# An antibody Fv against growth inhibitor PemK

A tryptophan in a surface loop marks this site on growth inhibitor PemK from Hyphomicrobiales, and both chains of the starting antibody Fv gather around it. The structures here are computed, and every effect on binding is a prediction drawn from them rather than a measurement.

Target sequence: MTTDQFKEGHVVEYSYLWKWQAELDRTEGEKDRPACVAMMIKDSVRNLTHLVILPISGTPPKSDQIAIEIPLLELKRAGLTEAKRGWITVSEYNYDILERSWDFPINRPPLGRFSRPFLKQIQSAVLPTIRGKTGRVDRTM

Starting Fv: VH: QVQLVQSGAEVKKPGASVKVSCKAFGYTFTYYTIHWVRQAPGQGLEWVGWINPEFNFTRYAQKFQGRVTMTRDTSISTAYMELSRLRSDDTAVYYCARSSEEYQPAIGSWGQGTMVTVSS VL: DIQMTQSPSSVSASVGDRVTIACQASQYINNRLNWYQQRPGKAPQLLIYKASSLESGVPSRFSGSGSGTDFTLTINSLQPEDFATYYCQQVYLQLYTFGGGTKLEIK

The two are predicted to dock like this:
């Protein structure tokens, strides 16, 4: 796969690092999980694509997390056909660079892709988190 | 060609502070993370911390938290590391180093090192 | 903090030998491990990044392998310039840790 194959709303298996893991220096239970490429911001001068990556979980959000429950049809679009319920967290994100990432699965196809209306809902919900830079976990570091 | 030029050797007494400078040449200073790594005589490498010069974000090894401050002056492409409340076991060569690639966590270009000697 | 244990602490070898150096992390670090070479009196140089990727300009006789917690640097057909100290470094969770180093000496 080339970098041109990835678009906003794609769901990939990503080595997502939770904010609590980064804050507590814990790697317990680390493995790939479904995550959404919620935003892709192209820097055409340097040919770099900035990523906002959000985790998907089969369990409800903790009290310090804000999440959107994923409609069943959107779970199917995302390639998560065995899941009965899922939530996408919007109170934190992993930041990465598509072309430089040590974690992004550029050699594997995406699992699926959320619809544009659902993607817009996600983007609107995560925007305050991005503007405040609260819950940002920088994977380029 | 990338070059990092550090300030000269320092001799300090216990309890003092030292501030080491690291001037960058040959690349856009704000694009790359600067790391500080030290090496006591005859010993291994010890990571002290990093600074992102664009946003002035820092991260320090737990051992140095509260004693180290990393800063920069983007107008002169210079990074600084200040270590306070010095002890004899802070005697080491202190390196600044630039990340190997923009947005990747590997260290590429190293300065020449600054010897800091702490003795009574 | 994630601790890094290198072994052996030193090794004697001859030109042409194959040498293997091990590095173990105290916690899972995926593939976020780098290898550095430090010649006497010099600053370190990056050899391998992301566990197995060769840095530009590094000879192909160097290779890295491993993931998770156990990692290996292999040097095939040692050359005179390879006698140096080698360090692994984990770069997980934005806090970095070097291994204790492995000194490679001429037999």
């Amino acid at each position: 796969m080339t970098t041109d194959q990835f678009k906003e709303g794609h769901v990939v298996e990503y080595s997502y690092l939770w904010k609590w893991q980064a804050e507590l220096d814990r790697t317990e239970g680390e493995k790939d999980r479904p995550a959404c490429v919620a935003m892709m911001i192209k820097d055409s001068v340097r040919n770099l694509t900035h990523l906002v990556i959000l985790p998907i979980s089969g369990t409800p959000p903790k009290s310090d997390q804000i999440a959107i429950e994923i409609p069943l049809l959107e779970l199917k679009r995302a390639g998560l056909t065995e899941a009965k319920r899922g939530w996408i967290t919007v109170s934190e994100y992993n930041y990465d660079i598509l072309e430089r990432s040590w974690d992004f699965p550029i050699n594997r196809p995406p699992l699926g892709r959320f619809s544009r209306p659902f993607l817009k809902q996600i983007q609107s919900a995560v925007l305050p988190t991005i503007r405040g830079k609260t819950g940002r976990v920088d994977r380029t570091m | 060609q990338v070059q990092l030029v550090q300030s000269g050797a320092e001799v300090k007494k216990p309890g003092a502070s030292v501030k080491v400078s690291c001037k960058a040449f040959g690349y856009t200073f704000t694009y790359y993370t600067i790391h500080w790594v030290r090496q006591a005589p005859g010993q291994g490498l010890e990571w002290v911390g990093w600074i992102n010069p664009e946003f002035n974000f820092t991260r320090y090894a737990q051992k140095f938290q509260g004693r180290v401050t990393m800063t920069r002056d983007t107008s002169i492409s210079t990074a600084y590391m200040e270590l306070s409340r010095l002890r004899s076991d802070d005697t080491a060569v202190y390196y600044c180093a630039r990340s190997s690639e923009e947005y990747q966590p590997a260290i590429g270009s190293w300065g020449q090192g600054t010897m800091v000697t702490v003795s009574s | 903090d994630i601790q890094m244990t290198q072994s052996p602490s030193s090794v004697s070898a001859s030109v042409g030998d194959r040498v293997t150096i091990a590095c173990q992390a105290s916690q899972y670090i995926n593939n976020r491990l780098n290898w550095y070479q430090q010649r006497p009196g010099k600053a370190p140089q990056l050899l391998i990044y992301k566990a197995s990727s060769l840095e530009s300009g590094v000879p192909s006789r160097f290779s890295g392998s491993g993931s998770g917690t156990d990692f290996t640097l292999t040097i095939n057909s040692l050359q005179p310039e390879d006698f140096a100290t080698y360090y692994c470094q984990q770069v997980y969770l934005q806090l970095y840790t070097f291994g204790g180093g492995t000194k490679l000496e001429i037999k």

Binder residues carry H: or L: for the heavy or light chain, and target residues have no prefix. Numbering runs sequentially along each chain and follows no antibody scheme.

The tryptophan, Trp102, meets CDR-H3 and the light chain. CDR-H3 also reaches Arg46, Leu48, Ile97 and Arg100, while CDR-L1 and CDR-L3 lie along the loop from Asp25 to Glu30. Both chains touch the C-terminal tail, which ends at Met141. Each variant makes one swap in the template, the best design up to that point, and is compared with it.

## The light-chain rim and the heavy-chain flank

The first variant puts leucine in place of L:Tyr28, a CDR-L1 residue that rests against Glu30 and hydrogen-bonds through its backbone to Thr27. The swap is predicted to destabilize the complex greatly. No reliable binding arrangement emerges. Since leucine could make the same backbone bond, the missing flat ring is the likelier cause.

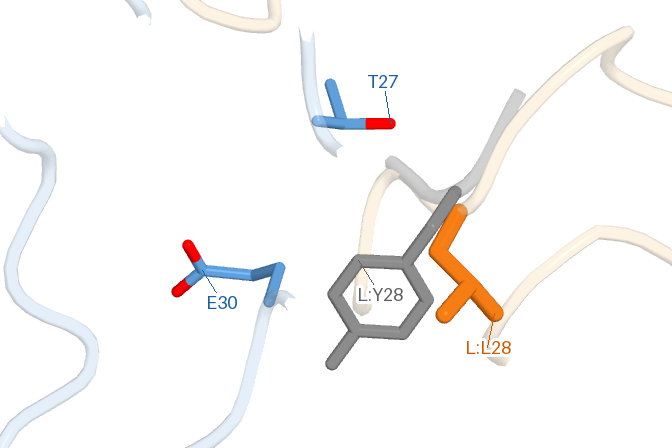
Leucine (new, orange) in place of L:Tyr28 (old, gray), overlaid on the template's pose beside target residues Thr27 and Glu30 (blue). Only one of the repeated predictions is pictured each time, with dashes for its possible hydrogen bonds; the text counts only contacts that most of the models share.

In CDR-H2, aspartate goes in place of H:Phe57, which only grazes Arg136. The variant ranks higher and becomes the template. The aspartate makes no lasting target contact, and a few contacts elsewhere lapse, including the salt bridge from H:Glu101 to Arg100. An acid may suit the vicinity of an arginine, but the contacts do not explain the gain.

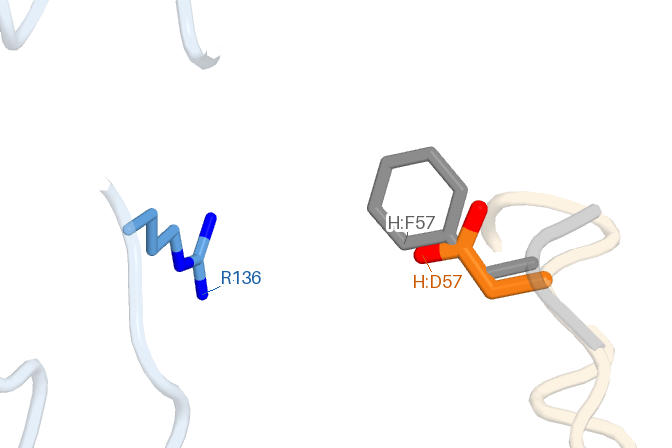
Aspartate in place of H:Phe57, with Arg136.

Next comes phenylalanine in place of L:Tyr28, which in this template leans on Lys31. The swap is predicted to be neutral, and tyrosine stays. The new ring lies against Glu30. Taken with the leucine result, this suggests that the position needs an aromatic ring and can spare the hydroxyl.

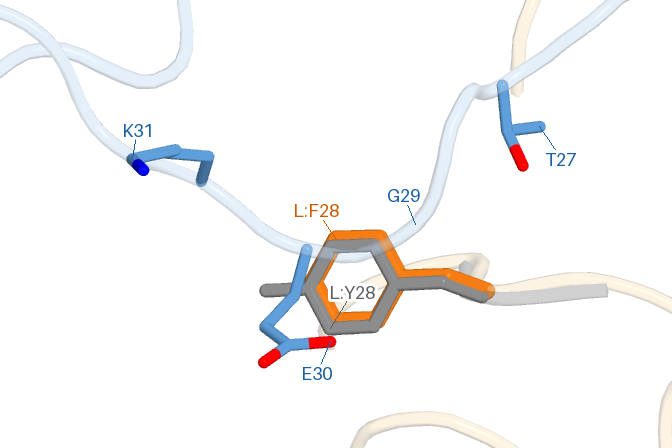
Phenylalanine in place of L:Tyr28, with Thr27, Gly29, Glu30 and Lys31.

Leucine in place of H:Ile34 alters a CDR-H1 residue with no persistent target contact. The variant ranks about level with the template and is not kept. Leucine also stays clear of the target, so this exchange of similar hydrophobic side chains probably leaves the binding surface as it is.

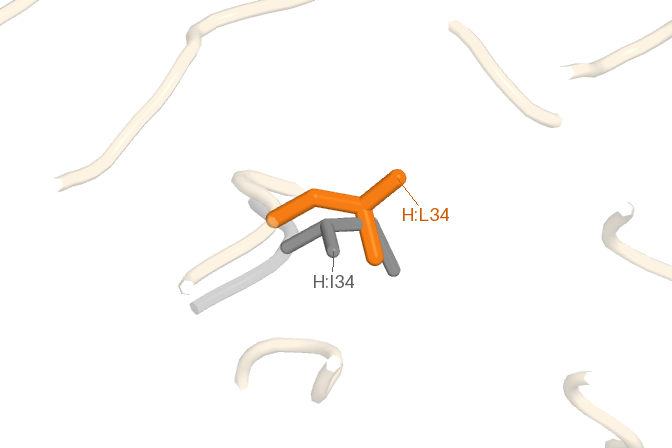
Leucine in place of H:Ile34, with no target residue near enough to show.

## Around Trp102 and along CDR-L3

Glutamine in place of L:Lys50 changes a CDR-L2 side chain that lies against Trp102. The predicted effect is strongly negative, and the complex cannot be modeled with confidence. Lysine can offer an indole ring both a hydrocarbon stem and a positive charge, and the shorter, neutral amide may be a poor substitute.

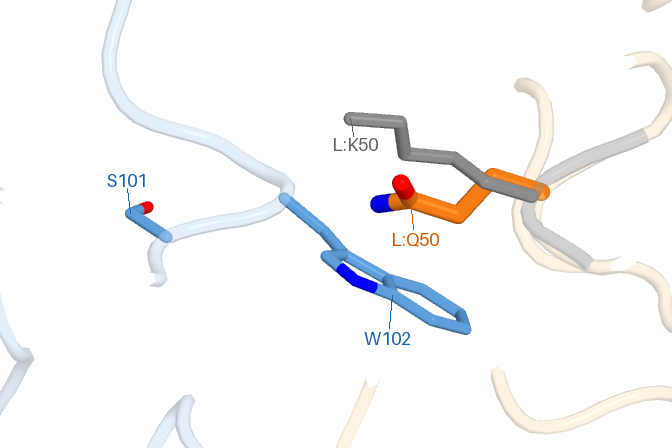
Glutamine in place of L:Lys50, overlaid on the template's pose, with Ser101 and Trp102.

Another variant has glutamine in place of L:Arg32. This CDR-L1 arginine touches Trp102, forms a salt bridge with Asp103 and hydrogen-bonds to the backbones of Arg139 and Met141, despite the nearby positive charge of Arg139. The variant ranks far lower. Glutamine still touches Trp102 and hydrogen-bonds to Asp103, but the salt bridge and the bonds to the tail are gone. Tying that loop to the tail appears to outweigh any repulsion from Arg139.

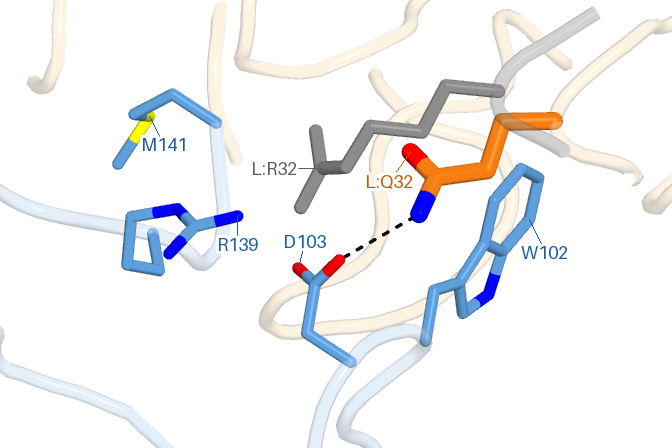
Glutamine in place of L:Arg32, with Trp102, Asp103, Arg139 and Met141.

In CDR-L3, leucine goes in place of L:Val91, which just brushes Trp102 and Met141. This is predicted to be highly deleterious. Leucine does press against Trp102, and the heavy chain gains some contacts, but L:Arg32 loses its bond to Met141, L:Tyr92 leaves Thr27 and L:Leu93 leaves Asp25. The extra bulk may push its neighbors out of position.

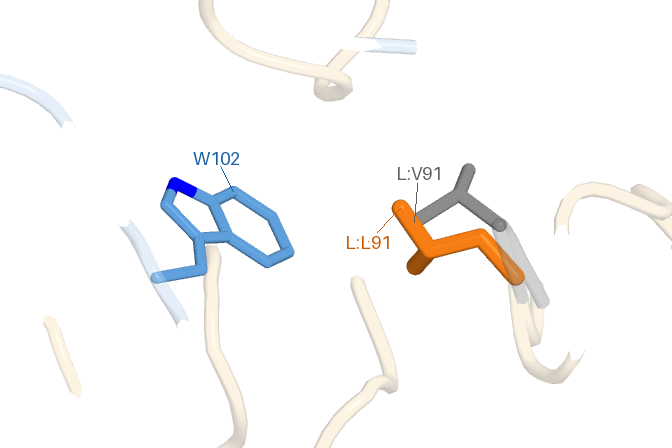
Leucine in place of L:Val91, with Trp102.

Further along the loop is aspartate in place of L:Leu93, which nestles among Leu17, Asp25, Arg26 and Thr27. The predicted effect is negligible, and leucine stays. Aspartate only skims Leu17, Gln21 and Ala22, while L:Tyr28 gains contact with Gly29 and Glu30. Such adjustments may offset the lost packing.

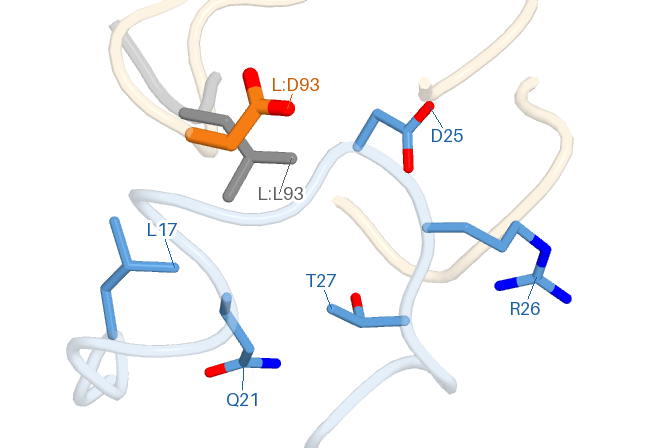
Aspartate in place of L:Leu93, with Leu17, Gln21, Asp25, Arg26 and Thr27.

Leucine in place of L:Lys50 again changes the CDR-L2 residue lying on Trp102. The swap is predicted to destabilize the complex severely and yields no trustworthy pose. With glutamine faring just as badly, neither a plain hydrophobe nor a neutral amide seems to supply what the indole needs.

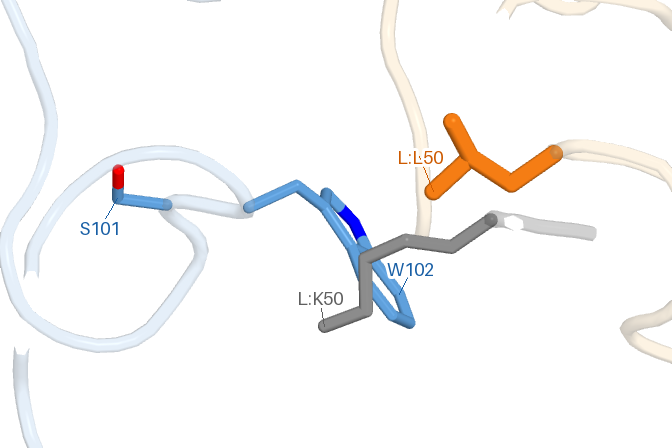
Leucine in place of L:Lys50, with Ser101 and Trp102.

Threonine in place of L:Gln94 replaces a CDR-L3 residue that hydrogen-bonds to the backbone of Asp138 and touches Met141. The variant ranks much lower. There is no dependable model of its contacts, so the cause is uncertain. Threonine branches close to the backbone and may favor a loop shape that fits poorly.

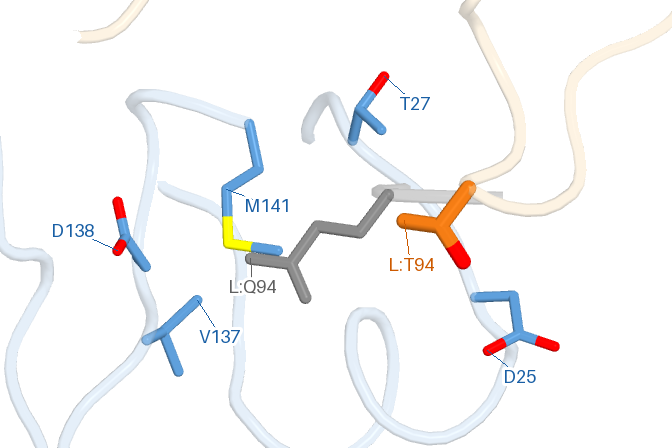
Threonine in place of L:Gln94, with Asp25, Thr27, Val137, Asp138 and Met141.

Histidine in place of L:Lys50 sets a ring where the lysine meets Trp102. It is predicted to be neutral, and the template keeps lysine. Histidine lies against Trp102 and hydrogen-bonds to its backbone, while H:Glu101 regains its salt bridge with Arg100. A cation or an aromatic ring can each pair favorably with an indole, which may be what separates lysine and histidine from glutamine and leucine.

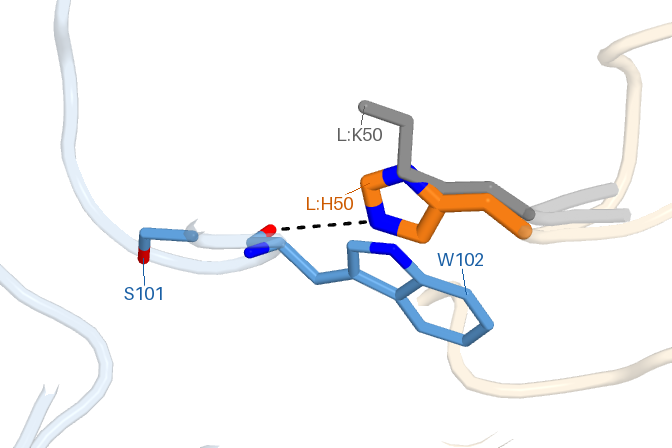
Histidine in place of L:Lys50, with Ser101 and Trp102.

## The Ile97 patch, Asp25 and Arg46

In CDR-H3, glutamine goes in place of H:Tyr103, whose ring sits among Leu48, Ile97, Arg100 and Thr140. The predicted effect is negative. Glutamine hydrogen-bonds to Arg46 and Tyr95 and still touches Ile97 and Thr140, but it no longer covers Leu48 or Arg100. Polar bonds apparently do not fully replace a broad ring on this partly hydrophobic patch.

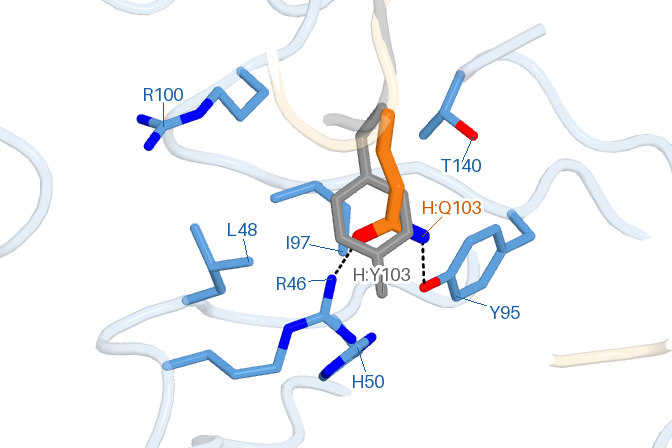
Glutamine in place of H:Tyr103, with Arg46, Leu48, Tyr95, Ile97, Arg100 and Thr140.

Arginine in place of L:Leu95 changes a CDR-L3 residue that rests on Asp25. The swap is predicted to stabilize the complex and is carried into the template. Arginine forms a salt bridge with Asp25 and hydrogen-bonds to the backbone of Ala22. Giving the carboxylate a charged partner probably accounts for the gain, even though H:Arg59, L:Gln27 and L:Arg32 give up hydrogen bonds.

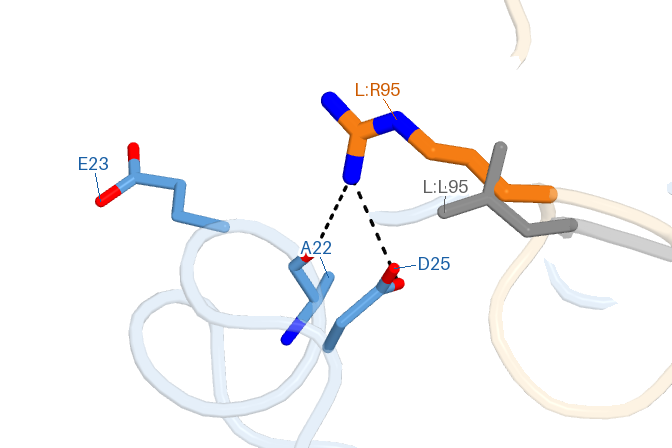
Arginine in place of L:Leu95, with Ala22, Glu23 and Asp25.

Histidine then goes in place of H:Tyr103, which in this template covers the same patch and also hydrogen-bonds to Arg46. It is predicted to be strongly deleterious, and the Fv finds no convincing placement. Both histidine and glutamine are smaller and more polar than tyrosine, so size and hydrophobic surface probably matter. The more flexible glutamine may be better able to find other partners.

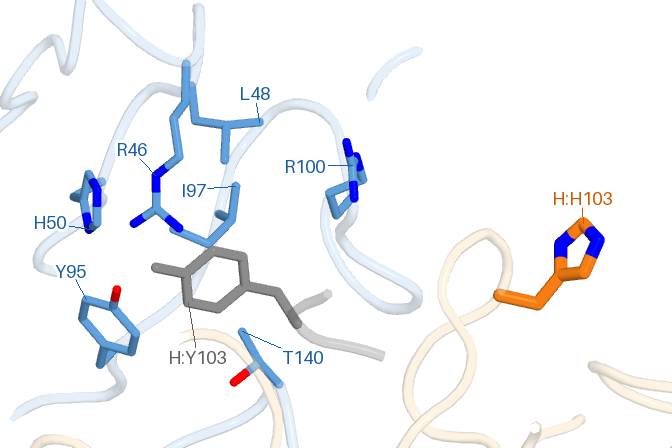
Histidine in place of H:Tyr103, overlaid on the template's pose, with Arg46, Leu48, Ile97, Arg100 and Thr140.

The same swap in CDR-H1 puts histidine in place of H:Tyr31, which lies against Arg46. The ranking hardly moves, and tyrosine is retained. Histidine meets Arg46 too, so a smaller ring seems sufficient here.

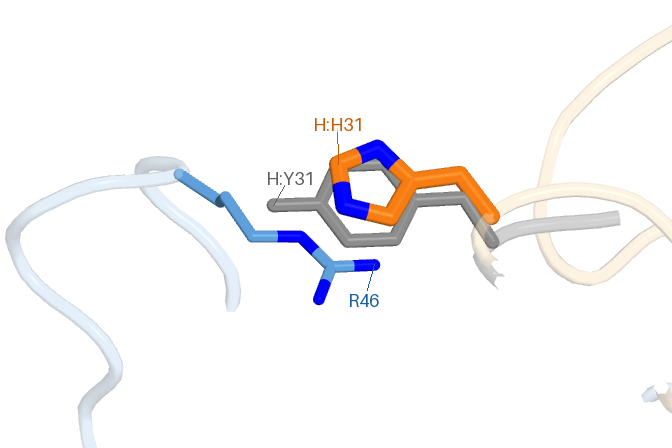
Histidine in place of H:Tyr31, with Arg46.

## The light chain at Trp102 and the C-terminal tail

Tryptophan in place of L:Asn34 enlarges a CDR-L1 residue that makes only glancing contact with Trp102. The predicted effect is large and negative, with no well-defined complex. This position usually lies near the junction of the heavy and light chains, where an indole could crowd the residues that receive Trp102.

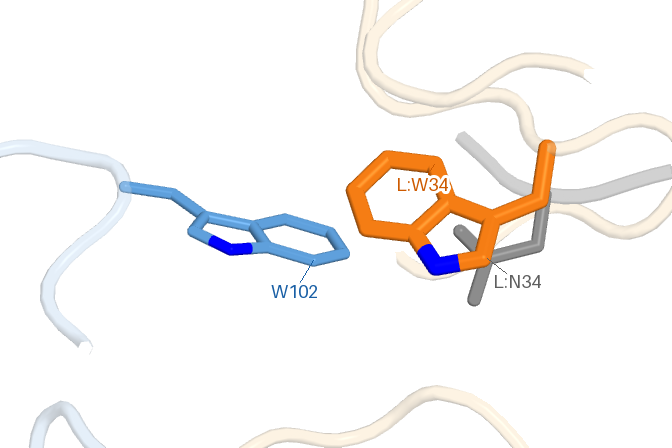
Tryptophan in place of L:Asn34, with Trp102.

Proline in place of L:Gln94 replaces a side chain that here hydrogen-bonds to the backbone of Asp138. The swap is predicted to be beneficial and joins the template. Proline rests on Ala22, L:Arg32 recovers its bond to Met141, and L:Tyr92 gains contact with Leu17 and a bond from its backbone to Arg139. L:Arg95 loses its bond to Ala22. Because proline cannot make glutamine's hydrogen bond, the contrast with threonine suggests that loop shape matters more than that bond, although the two swaps are made on different templates.

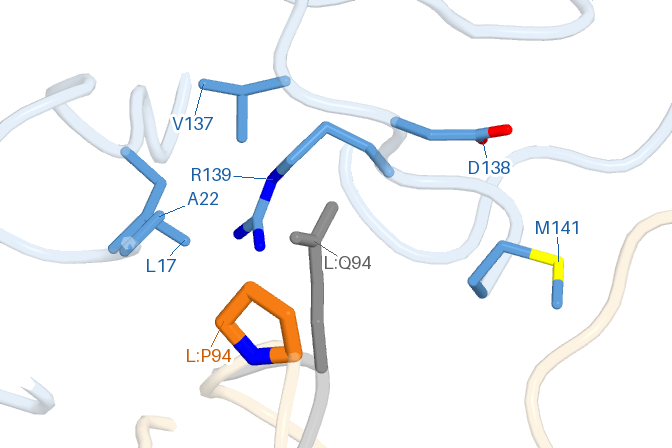
Proline in place of L:Gln94, with Leu17, Ala22, Asp138, Arg139 and Met141.

## The whole interface

The best design combines aspartate in place of H:Phe57, arginine in place of L:Leu95 and proline in place of L:Gln94. In the predictions it ranks far higher than the starting Fv.

Final Fv: VH: QVQLVQSGAEVKKPGASVKVSCKAFGYTFTYYTIHWVRQAPGQGLEWVGWINPEFNDTRYAQKFQGRVTMTRDTSISTAYMELSRLRSDDTAVYYCARSSEEYQPAIGSWGQGTMVTVSS VL: DIQMTQSPSSVSASVGDRVTIACQASQYINNRLNWYQQRPGKAPQLLIYKASSLESGVPSRFSGSGSGTDFTLTINSLQPEDFATYYCQQVYLPRYTFGGGTKLEIK

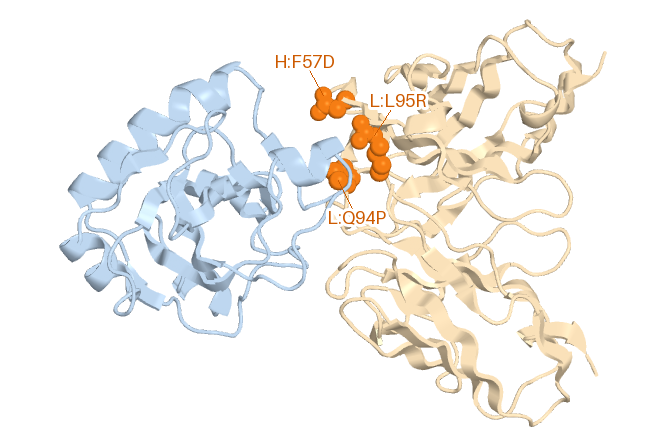
The final complex, with the target pale blue, the binder pale orange and the side chains that differ from the start as orange spheres.

The predictions favor a binder that encloses Trp102 while holding the target's tail. H:Gln104, H:Pro105, H:Ala106 and L:Tyr49 line the tryptophan, and H:Thr33, H:Trp50 and L:Tyr96 meet Met141, though no variant changes these residues. Among the positions varied, the modeled interface depends on arginine at L:32 to link Asp103 with the tail, lysine or histidine at L:50 against Trp102, tyrosine at H:103 over Leu48 and Ile97, and an aromatic ring at L:28 beside Glu30.

They also favor arginine at L:95 opposite Asp25, proline at L:94 and, for unclear reasons, aspartate at H:57. Histidine at H:31, leucine at H:34 and aspartate at L:93 appear tolerated. They argue against added bulk at L:34 or L:91, threonine at L:94, leucine at L:28 or L:50, glutamine at L:32 or L:50, and smaller polar side chains at H:103.